The target is GX630_07605, a protein of the UPF0235 family from Actinomycetota. The site is formed mainly by two helices and a loop, where exposed backbone and hydrophobic side chains lie beside positively charged residues.

Target sequence: MASRKTRRATLSGDDQSPGQAEIGPAIRVGTDALLVGVRVSPSARRTVLRGLYGDRLKVAVSAPPEDNRANQALTEVLAGWLGLRREDVRIEAGHASRDKVVAFAGISEAQLRSKLARLLEADRR

The starting binder is a nanobody (VHH): QVQLQESGGGLVQPGGSLRLSCAASGDISGVVNMGWYRQSPGKQRELVATIFDDDSTNHVYSVKGRFTISRENAKNAWYLQMNSLKPEDTGVYYCHANHLRYGISWGQGTQVTVSS

Predicted complex (target, then binder):
């Protein structure tokens, strides 16, 4: 039996229910932080939120693809958009990959989920 | 494309209060949060408090319970009420606006000095 628990680790198509439906990436609760998958496009003309890539947040950064610079740009822009301190946002995994796991401290899961949903809505306007 | 003007800084004794104000003009429709940073002598600019377009707020731990950020949407203005001030709160306070497209805009800064 293949466990298809993916319906609970990611948002599904039936999450369009009125009222409480939240558009956003999957958020995992870690020991001291919340973990979000992020797909990064380095060397973009402009740093922007690009929406979702599967259950991951999609972000373009203007920094070059060198891992350290793109990673620093990513954490800085996420901290700014979410109103967190720079040290509250760090790369947890995927330092040399476009598919990263970003850790968020100093914010509750409900707050992070709500703020990411609002950013995604603002981007569409 | 967003212009910010602060006011309200000054000299105050420990335990005193100040209220900082920031007024925004220009293309503000894409602003997703606004707030305050501060810079102490010889240190990097650090976040103090943020207010979002849904009026939720976030304060860094060192000021929680003493500072309160608020805003007036009709005036495109936000405020930092600073109570129980300590000498370590001394620095230049910058209001900021985080625009989804233009990035961060800064005010010119206002000096807050808490003297022992």
């Amino acid at each position: 039996m293949a466990s298809r628990k993916t319906r609970r680790a990611t948002l599904s198509g039936d999450d369009q229910s009125p009222g409480q439906a939240e558009i956003g990436p999957a958020i995992r609760v870690g020991t001291d932080a919340l973990l979000v998958g992020v797909r990064v496009s380095p060397s973009a003309r402009r740093t922007v939120l690009r929406g979702l890539y599967g259950d991951r947040l999609k972000v373009a950064v203007s920094a070059p693809p060198e891992d350290n610079r793109a990673n620093q740009a990513l954490t800085e822009v996420l901290a700014g958009w979410l109103g967190l301190r720079r040290e509250d946002v760090r790369i947890e995994a995927g330092h040399a990959s476009r598919d990263k796991v970003v850790a968020f401290a100093g914010i509750s899961e409900a707050q992070l989920r709500s703020k990411l949903a609002r950013l995604l809505e603002a981007d569409r306007r | 494309q967003v212009q910010l003007q602060e006011s309200g800084g000054g000299l105050v004794q420990p335990g005193g209060s100040l209220r900082l104000s920031c007024a925004a003009s220009g293309d503000i429709s894409g602003v997703v949060n606004m707030g305050w940073y501060r810079q102490s002598p010889g240190k990097q600019r650090e976040l103090v408090a943020t207010i979002f377009d849904d009026d939720s707020t976030n304060h860094v731990y060192s000021v929680k319970g003493r500072f309160t950020i608020s805003r007036e949407n009709a005036k495109n203005a936000w405020y930092l009420q600073m109570n129980s001030l300590k000498p370590e709160d001394t620095g230049v306070y910058y209001c900021h606006a985080n625009h989804l497209r233009y990035g961060i805009s800064w005010g010119q800064g206002t000096q807050v000095t808490v003297s022992s």

Residues are numbered sequentially along each chain, not by an antibody scheme. At the start, the binder's three variable loops (CDR1 to CDR3) and part of its framework face target residues Gly80 to Arg85 and the helix running through Lys115 to Asp123. Each design edits the running best and is compared with it. All structures and effects on binding are predictions, and they may be mistaken.

## Design 1: Asn58Asp

Asn58Asp, in CDR2, is predicted to be harmful. Asn58 hydrogen-bonds to the backbone of target Gly83, whereas the variant cannot be placed reliably. Aspartate has nearly the same shape but lacks the amide NH2, so this position may need a hydrogen-bond donor.

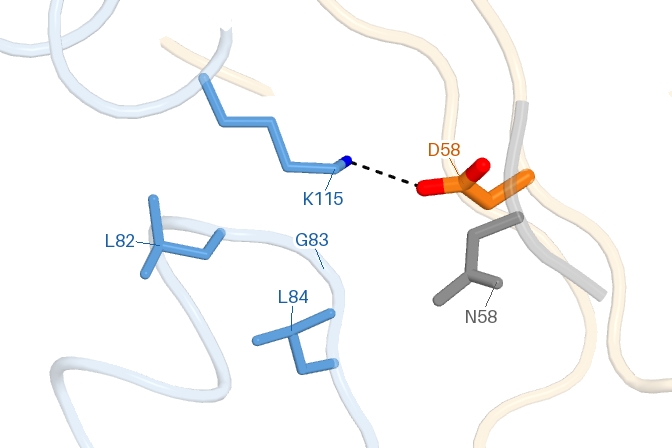
Asn58Asp, with the old side chain gray, the new one orange, and target Leu82, Gly83, Leu84 and Lys115 blue. Here and below, any dashes link polar atoms that lie close in one sampled model; the text counts only contacts that most of the models share.

## Design 2: Asn98Ile

In CDR3, Asn98Ile is predicted to be very harmful. Asn98 rests against target Gly80 and hydrogen-bonds to its backbone; with isoleucine, no convincing complex emerges. A branched hydrocarbon probably makes a poor partner for this exposed polar backbone.

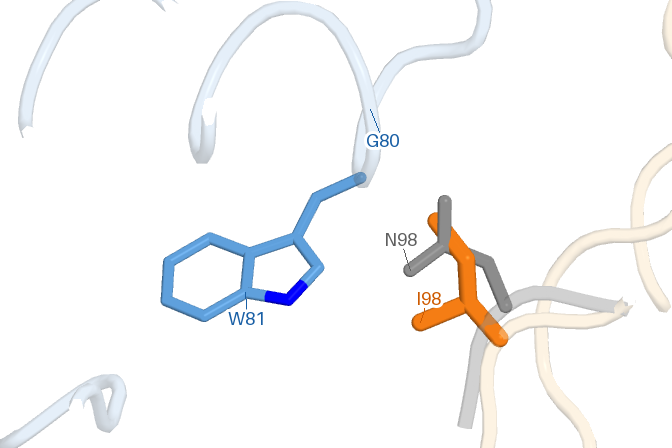
Asn98Ile, laid onto the earlier pose, beside target Gly80 and Trp81.

## Design 3: Phe52Asn

The CDR2 edit Phe52Asn is predicted to be very harmful. The phenyl ring lies against target Leu82, Gly83 and Lys115, and without it the binder's placement is uncertain. A small amide likely cannot cover the nonpolar surface offered by leucine and the stem of lysine.

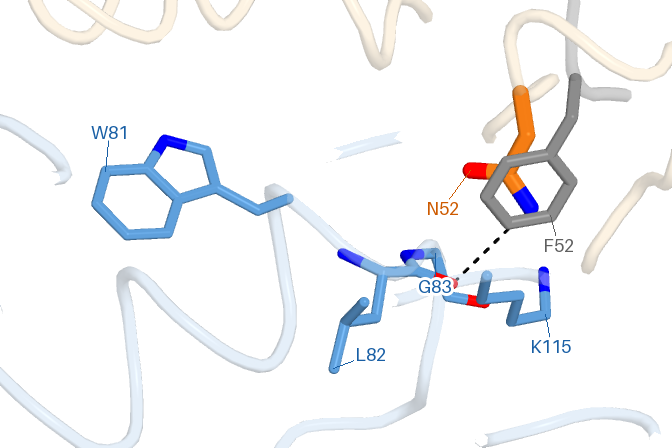
Phe52Asn with target Trp81, Leu82, Gly83 and Lys115.

## Design 4: Ser56Pro

Ser56Pro, also in CDR2, is predicted to be strongly harmful. Ser56 hydrogen-bonds to target Lys115, while the variant has no dependable pose. Proline both removes the hydroxyl and restricts the backbone, and either could be responsible.

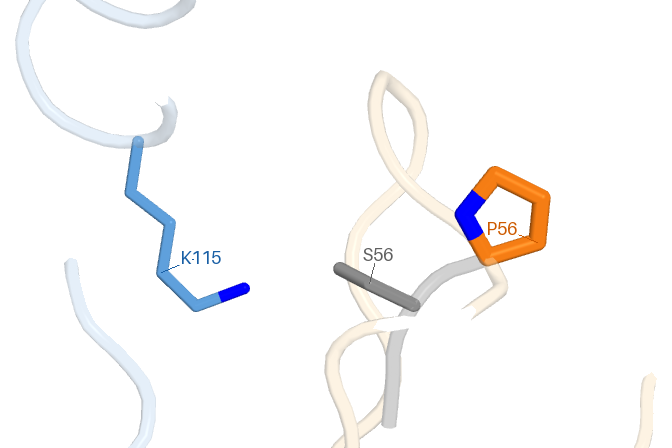
Ser56Pro, overlaid on the earlier pose, near target Lys115.

## Design 5: Phe52Val

Phe52Val is predicted to be harmful. The ring's contacts with target Leu82, Gly83 and Lys115 give way to an uncertain placement. Valine costs less than asparagine, which suggests that hydrophobicity counts here but that the ring's reach matters too.

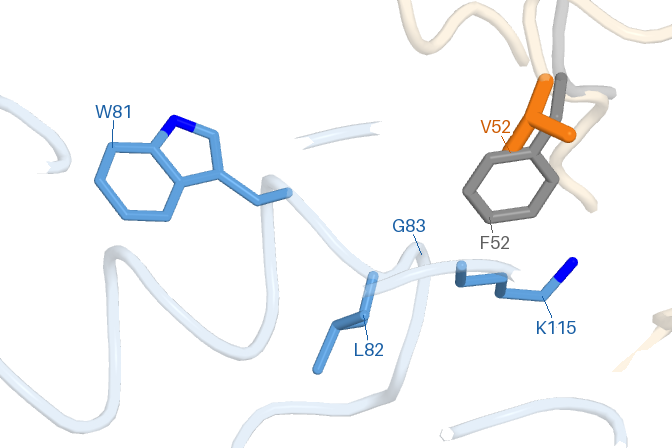
Phe52Val, laid onto the earlier pose, with target Trp81, Leu82, Gly83 and Lys115.

## Design 6: His99Ser

His99Ser, in CDR3, is predicted to be helpful and joins the running best. Histidine has no consistent contact with the target, whereas serine grazes target Trp81. Elsewhere, binder Leu47 loses its contact with target Arg85. A smaller polar residue may let the loop settle better, though the contacts do not explain the gain.

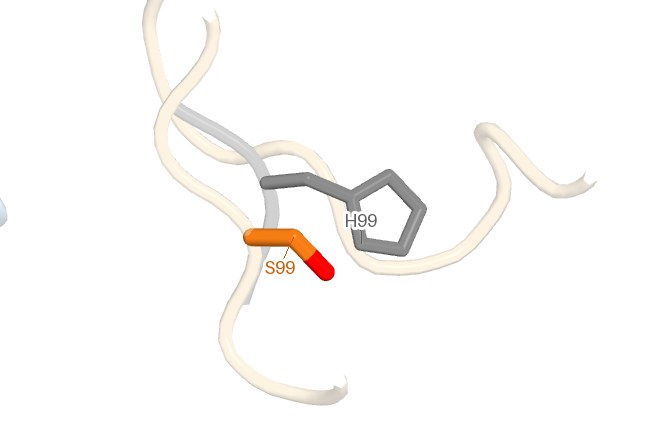
His99Ser, with no target residue close enough to draw.

## Design 7: Val32Ser

In CDR1, Val32Ser is predicted to be very harmful. Val32 sits against target Leu119, and the serine variant finds no reliable pose. The likely cause is the loss of a hydrophobic pairing that a small hydroxyl side chain cannot replace.

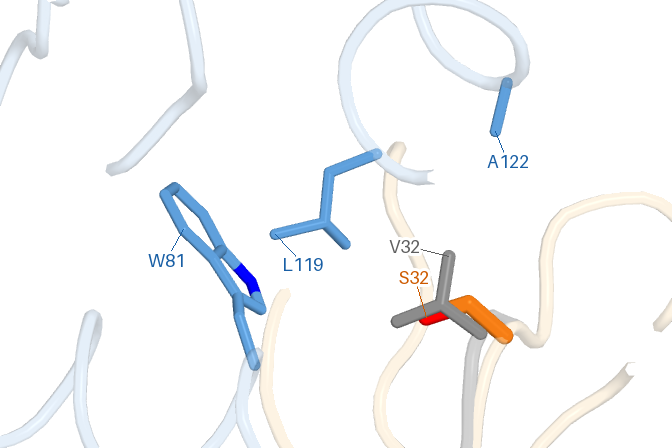
Val32Ser, overlaid on the earlier pose, with target Trp81, Leu119 and Ala122.

## Design 8: Ser99Thr

Adding a methyl group through Ser99Thr is predicted to be helpful, and the edit is carried forward. Like serine, threonine only brushes target Trp81, but binder framework residues Leu47 and Val60 gain contact with target Arg85. Its branch may steady CDR3 and so adjust how the whole binder sits.

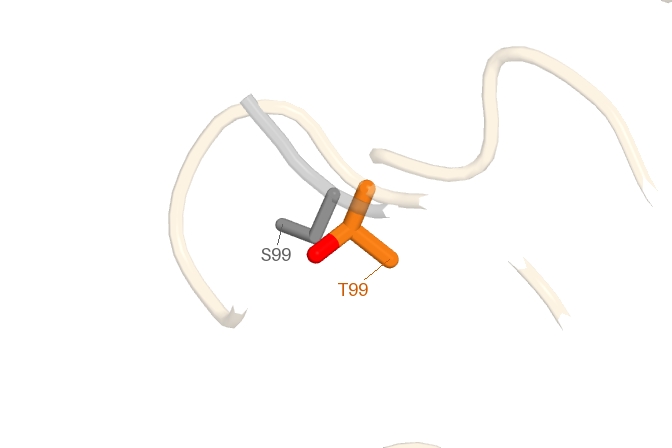
Ser99Thr, with no target residue near enough to show.

## Design 9: Arg101Trp

The CDR3 edit Arg101Trp is predicted to be severely harmful. Arg101 hydrogen-bonds through its backbone to target Arg46, and the variant cannot be placed with confidence. Tryptophan has the same backbone groups, so its bulk or the missing positive charge is the more likely problem.

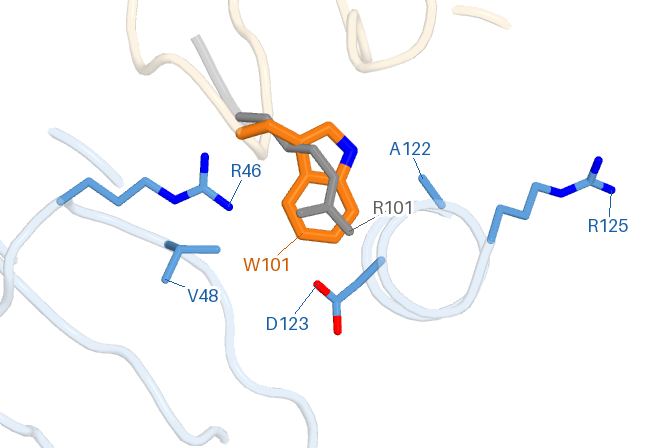
Arg101Trp among target Arg46, Val48, Ala122, Asp123 and Arg125.

## Design 10: Val32Asn, Asn33Tyr, Tyr102Trp

Together, Val32Asn and Asn33Tyr in CDR1 and Tyr102Trp in CDR3 are predicted to be very harmful. Beforehand, Val32 meets target Leu119, Asn33 hydrogen-bonds to the backbone of target Gly80 and Trp81, and Tyr102 skims target Arg46. Afterwards the pose is uncertain. Making position 32 polar echoes Val32Ser, but no single edit can be blamed.

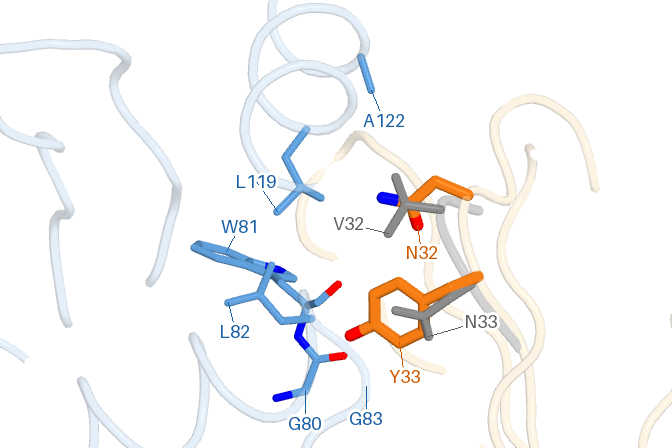
Asn33Tyr and Val32Asn, laid onto the earlier pose, with target Gly80 to Gly83, Leu119 and Ala122.

## Design 11: Thr50Ser, Asp54Glu, Arg101Glu

Combining Thr50Ser and Asp54Glu in CDR2 with Arg101Glu in CDR3 is predicted to be strongly harmful. In the running best, Thr50 lies against target Gly83, Asp54 forms a salt bridge with target Arg118, and the Arg101 backbone bonds to target Arg46. The variant has no reliable placement. The missing methyl, the longer acid and the reversed charge could each contribute.

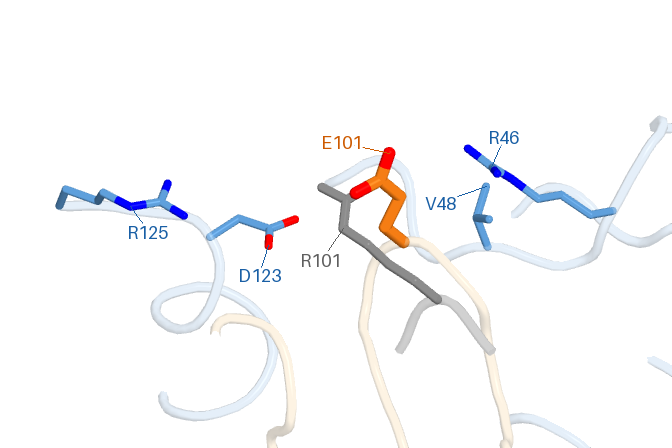
Arg101Glu with target Arg46, Val48, Asp123 and Arg125.

## Design 12: Tyr102Pro

Tyr102Pro is predicted to be helpful, giving a new running best. Where tyrosine only skims target Arg46, proline packs against it, although binder Arg101 loses its backbone hydrogen bond to that residue. The compact, rigid ring may hold CDR3 in a shape that suits this edge of the site.

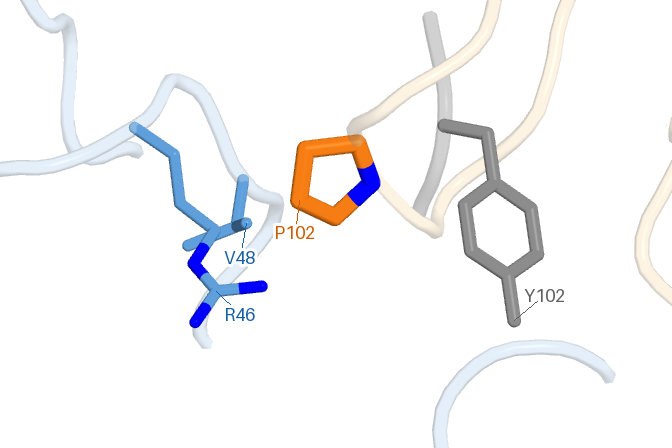
Tyr102Pro beside target Arg46 and Val48.

## Design 13: Asn98Gln

Lengthening the side chain with Asn98Gln is predicted to be very harmful. Asparagine's packing and hydrogen bond at target Gly80 give way to a doubtful pose. Since glutamine keeps the amide, polarity alone seems insufficient, and the fit against the target backbone probably matters.

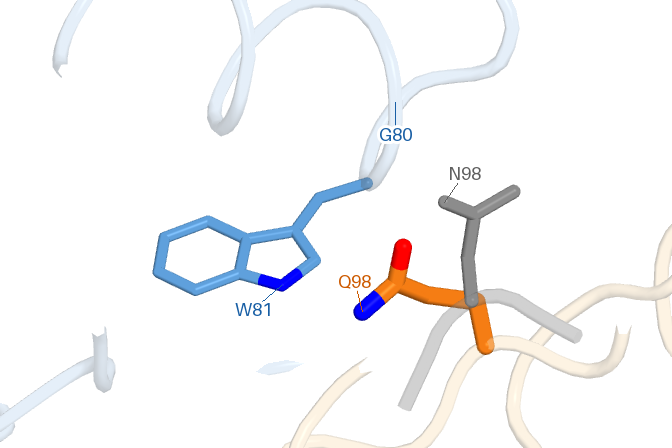
Asn98Gln next to target Gly80 and Trp81.

## Design 14: Pro102Gly

Pro102Gly is predicted to be harmful. Proline's packing against target Arg46 disappears, and glycine makes no lasting contact. Binder Arg101 gains a hydrogen bond to the backbone of target Asp123, but this apparently cannot offset the lost packing and a more flexible loop.

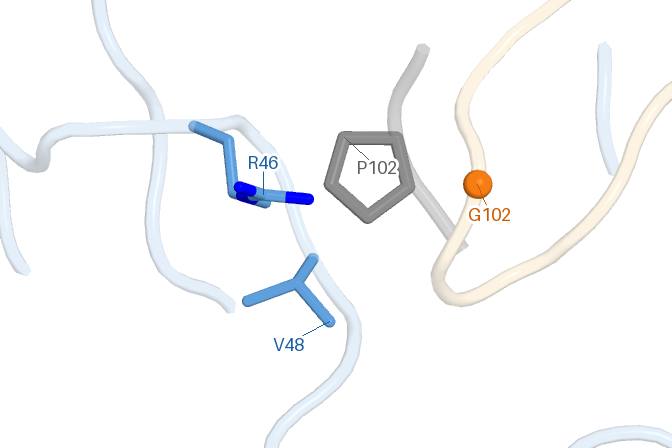
Pro102Gly with target Arg46 and Val48.

## Design 15: Thr99Val

Thr99Val, which swaps a hydroxyl for a methyl, is predicted to be very harmful. In the running best, Thr99 hydrogen-bonds through its backbone to target Trp81, and valine keeps that bond. The losses lie elsewhere: binder Gln44 no longer packs against target Arg86, nor binder Leu100 against target Leu119. Given the gains with serine and threonine, the hydroxyl may support the loop's shape.

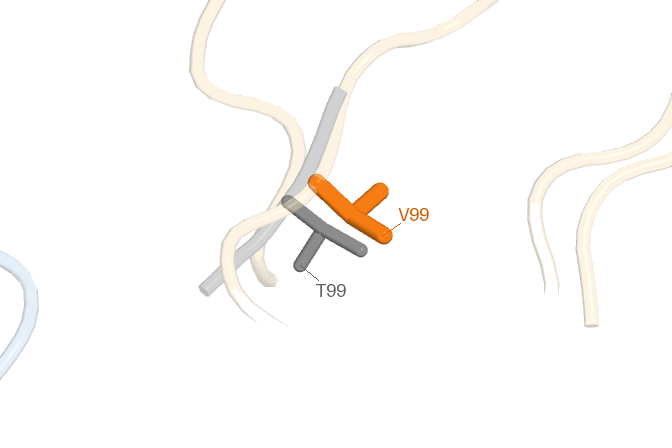
Thr99Val, with no target residue within drawing range.

## Design 16: Val32Ile, Phe52Leu, Ser56Pro

As a set, Val32Ile, Phe52Leu and Ser56Pro are predicted to be severely harmful. Before the edits, Val32 contacts target Leu119, Phe52 covers target Leu82 and Lys115, and Ser56 lightly touches that lysine. No trustworthy pose remains afterwards. Ser56Pro was very harmful alone and could be enough here, so little can be concluded about the other two edits.

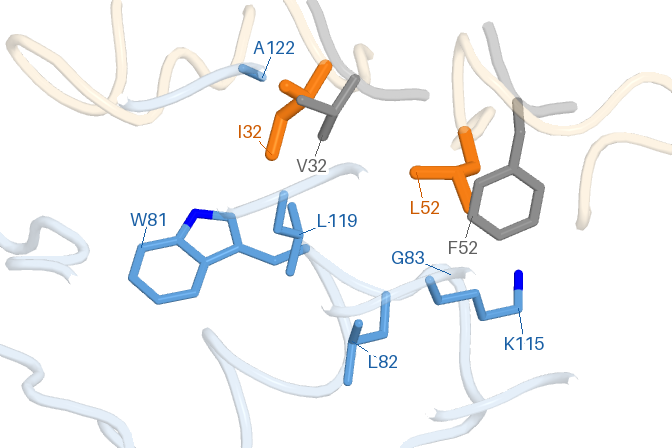
Phe52Leu and Val32Ile with target Trp81 to Gly83, Lys115, Leu119 and Ala122.

## Design 17: Val31Ile, Asn98His, Gly103Ala

Val31Ile in CDR1, with Asn98His and Gly103Ala in CDR3, is predicted to be helpful, and all three edits are kept. His98 still rests on target Gly80 but lacks asparagine's hydrogen bond, so that bond is dispensable in this setting. Binder positions 31 and 103 make no steady target contact before or after. The flat histidine ring may fit well, or the other edits may firm up the loops; their effects cannot be separated.

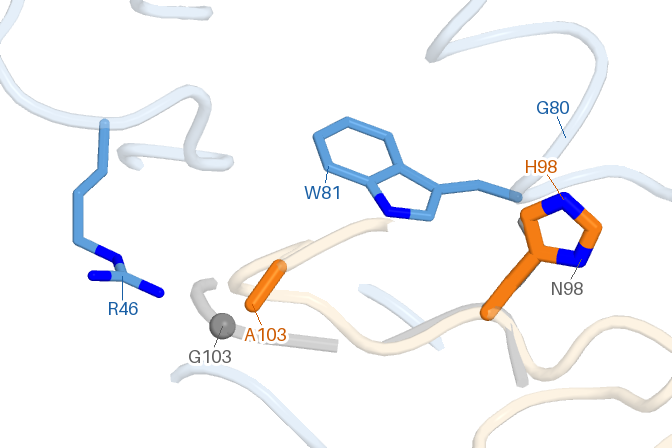
Asn98His and Gly103Ala with target Arg46, Gly80 and Trp81.

## Design 18: Pro102Phe

Pro102Phe is predicted to be very harmful. Proline now lightly touches target Arg46 and Thr47, while phenylalanine grazes only Thr47. So small a change in contact hardly explains the result, which points again toward proline's influence on loop shape.

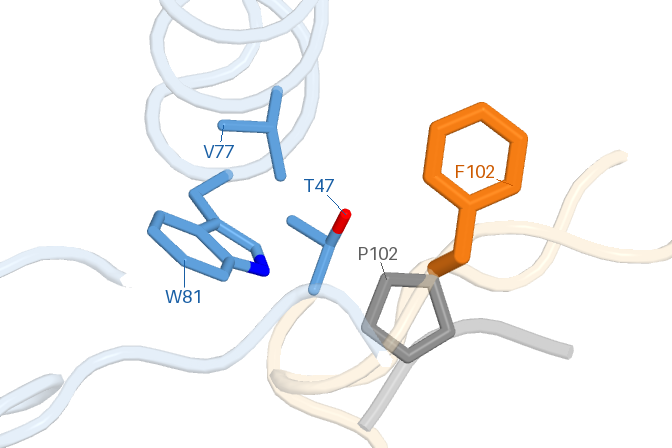
Pro102Phe near target Thr47, Val77 and Trp81.

## The final design

Design 17 is the overall best: QVQLQESGGGLVQPGGSLRLSCAASGDISGIVNMGWYRQSPGKQRELVATIFDDDSTNHVYSVKGRFTISRENAKNAWYLQMNSLKPEDTGVYYCHAHTLRPAISWGQGTQVTVSS

It carries Val31Ile, Asn98His, His99Thr, Tyr102Pro and Gly103Ala. It is predicted to be far better than the start, and its interface is modelled with confidence.

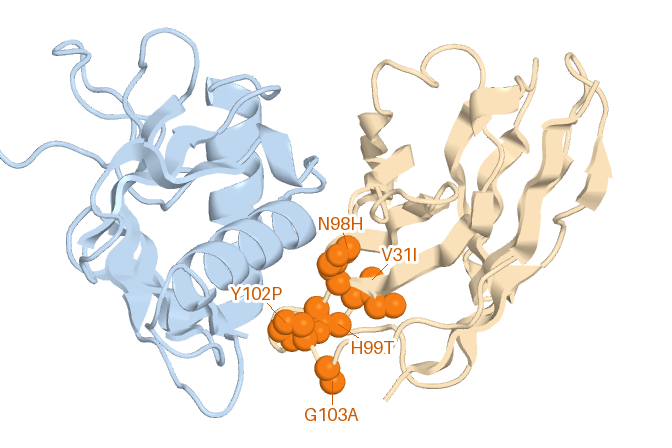
The final complex, with the target pale blue, the binder pale orange and the side chains that differ from the start as orange spheres.

## What this target wants

The predictions favor hydrophobic side chains over the target's nonpolar patches: valine at binder position 32 against Leu119, and phenylalanine at 52 against Leu82 and Lys115. Binder Leu100, never edited, lies against target Leu49, Trp81, Leu119, Ala122 and Asp123.

Polar contacts surround these. Binder Asn33 and Asn58 hydrogen-bond to exposed target backbone, and binder Asp53 and Asp54 pair with target Arg118, although of these only Asn58 was edited alone. In the framework, Gln44, Leu47 and Val60 meet target Arg86, Leu84 and Arg85, respectively.

In CDR3, the predictions favor histidine or asparagine at 98, a small hydroxyl side chain at 99 (threonine above serine), arginine at 101 and proline at 102. They argue against small polar residues at 32 or 52, valine at 52 or 99, proline at 56, aspartate at 58, isoleucine or glutamine at 98, tryptophan at 101, and glycine or phenylalanine at 102.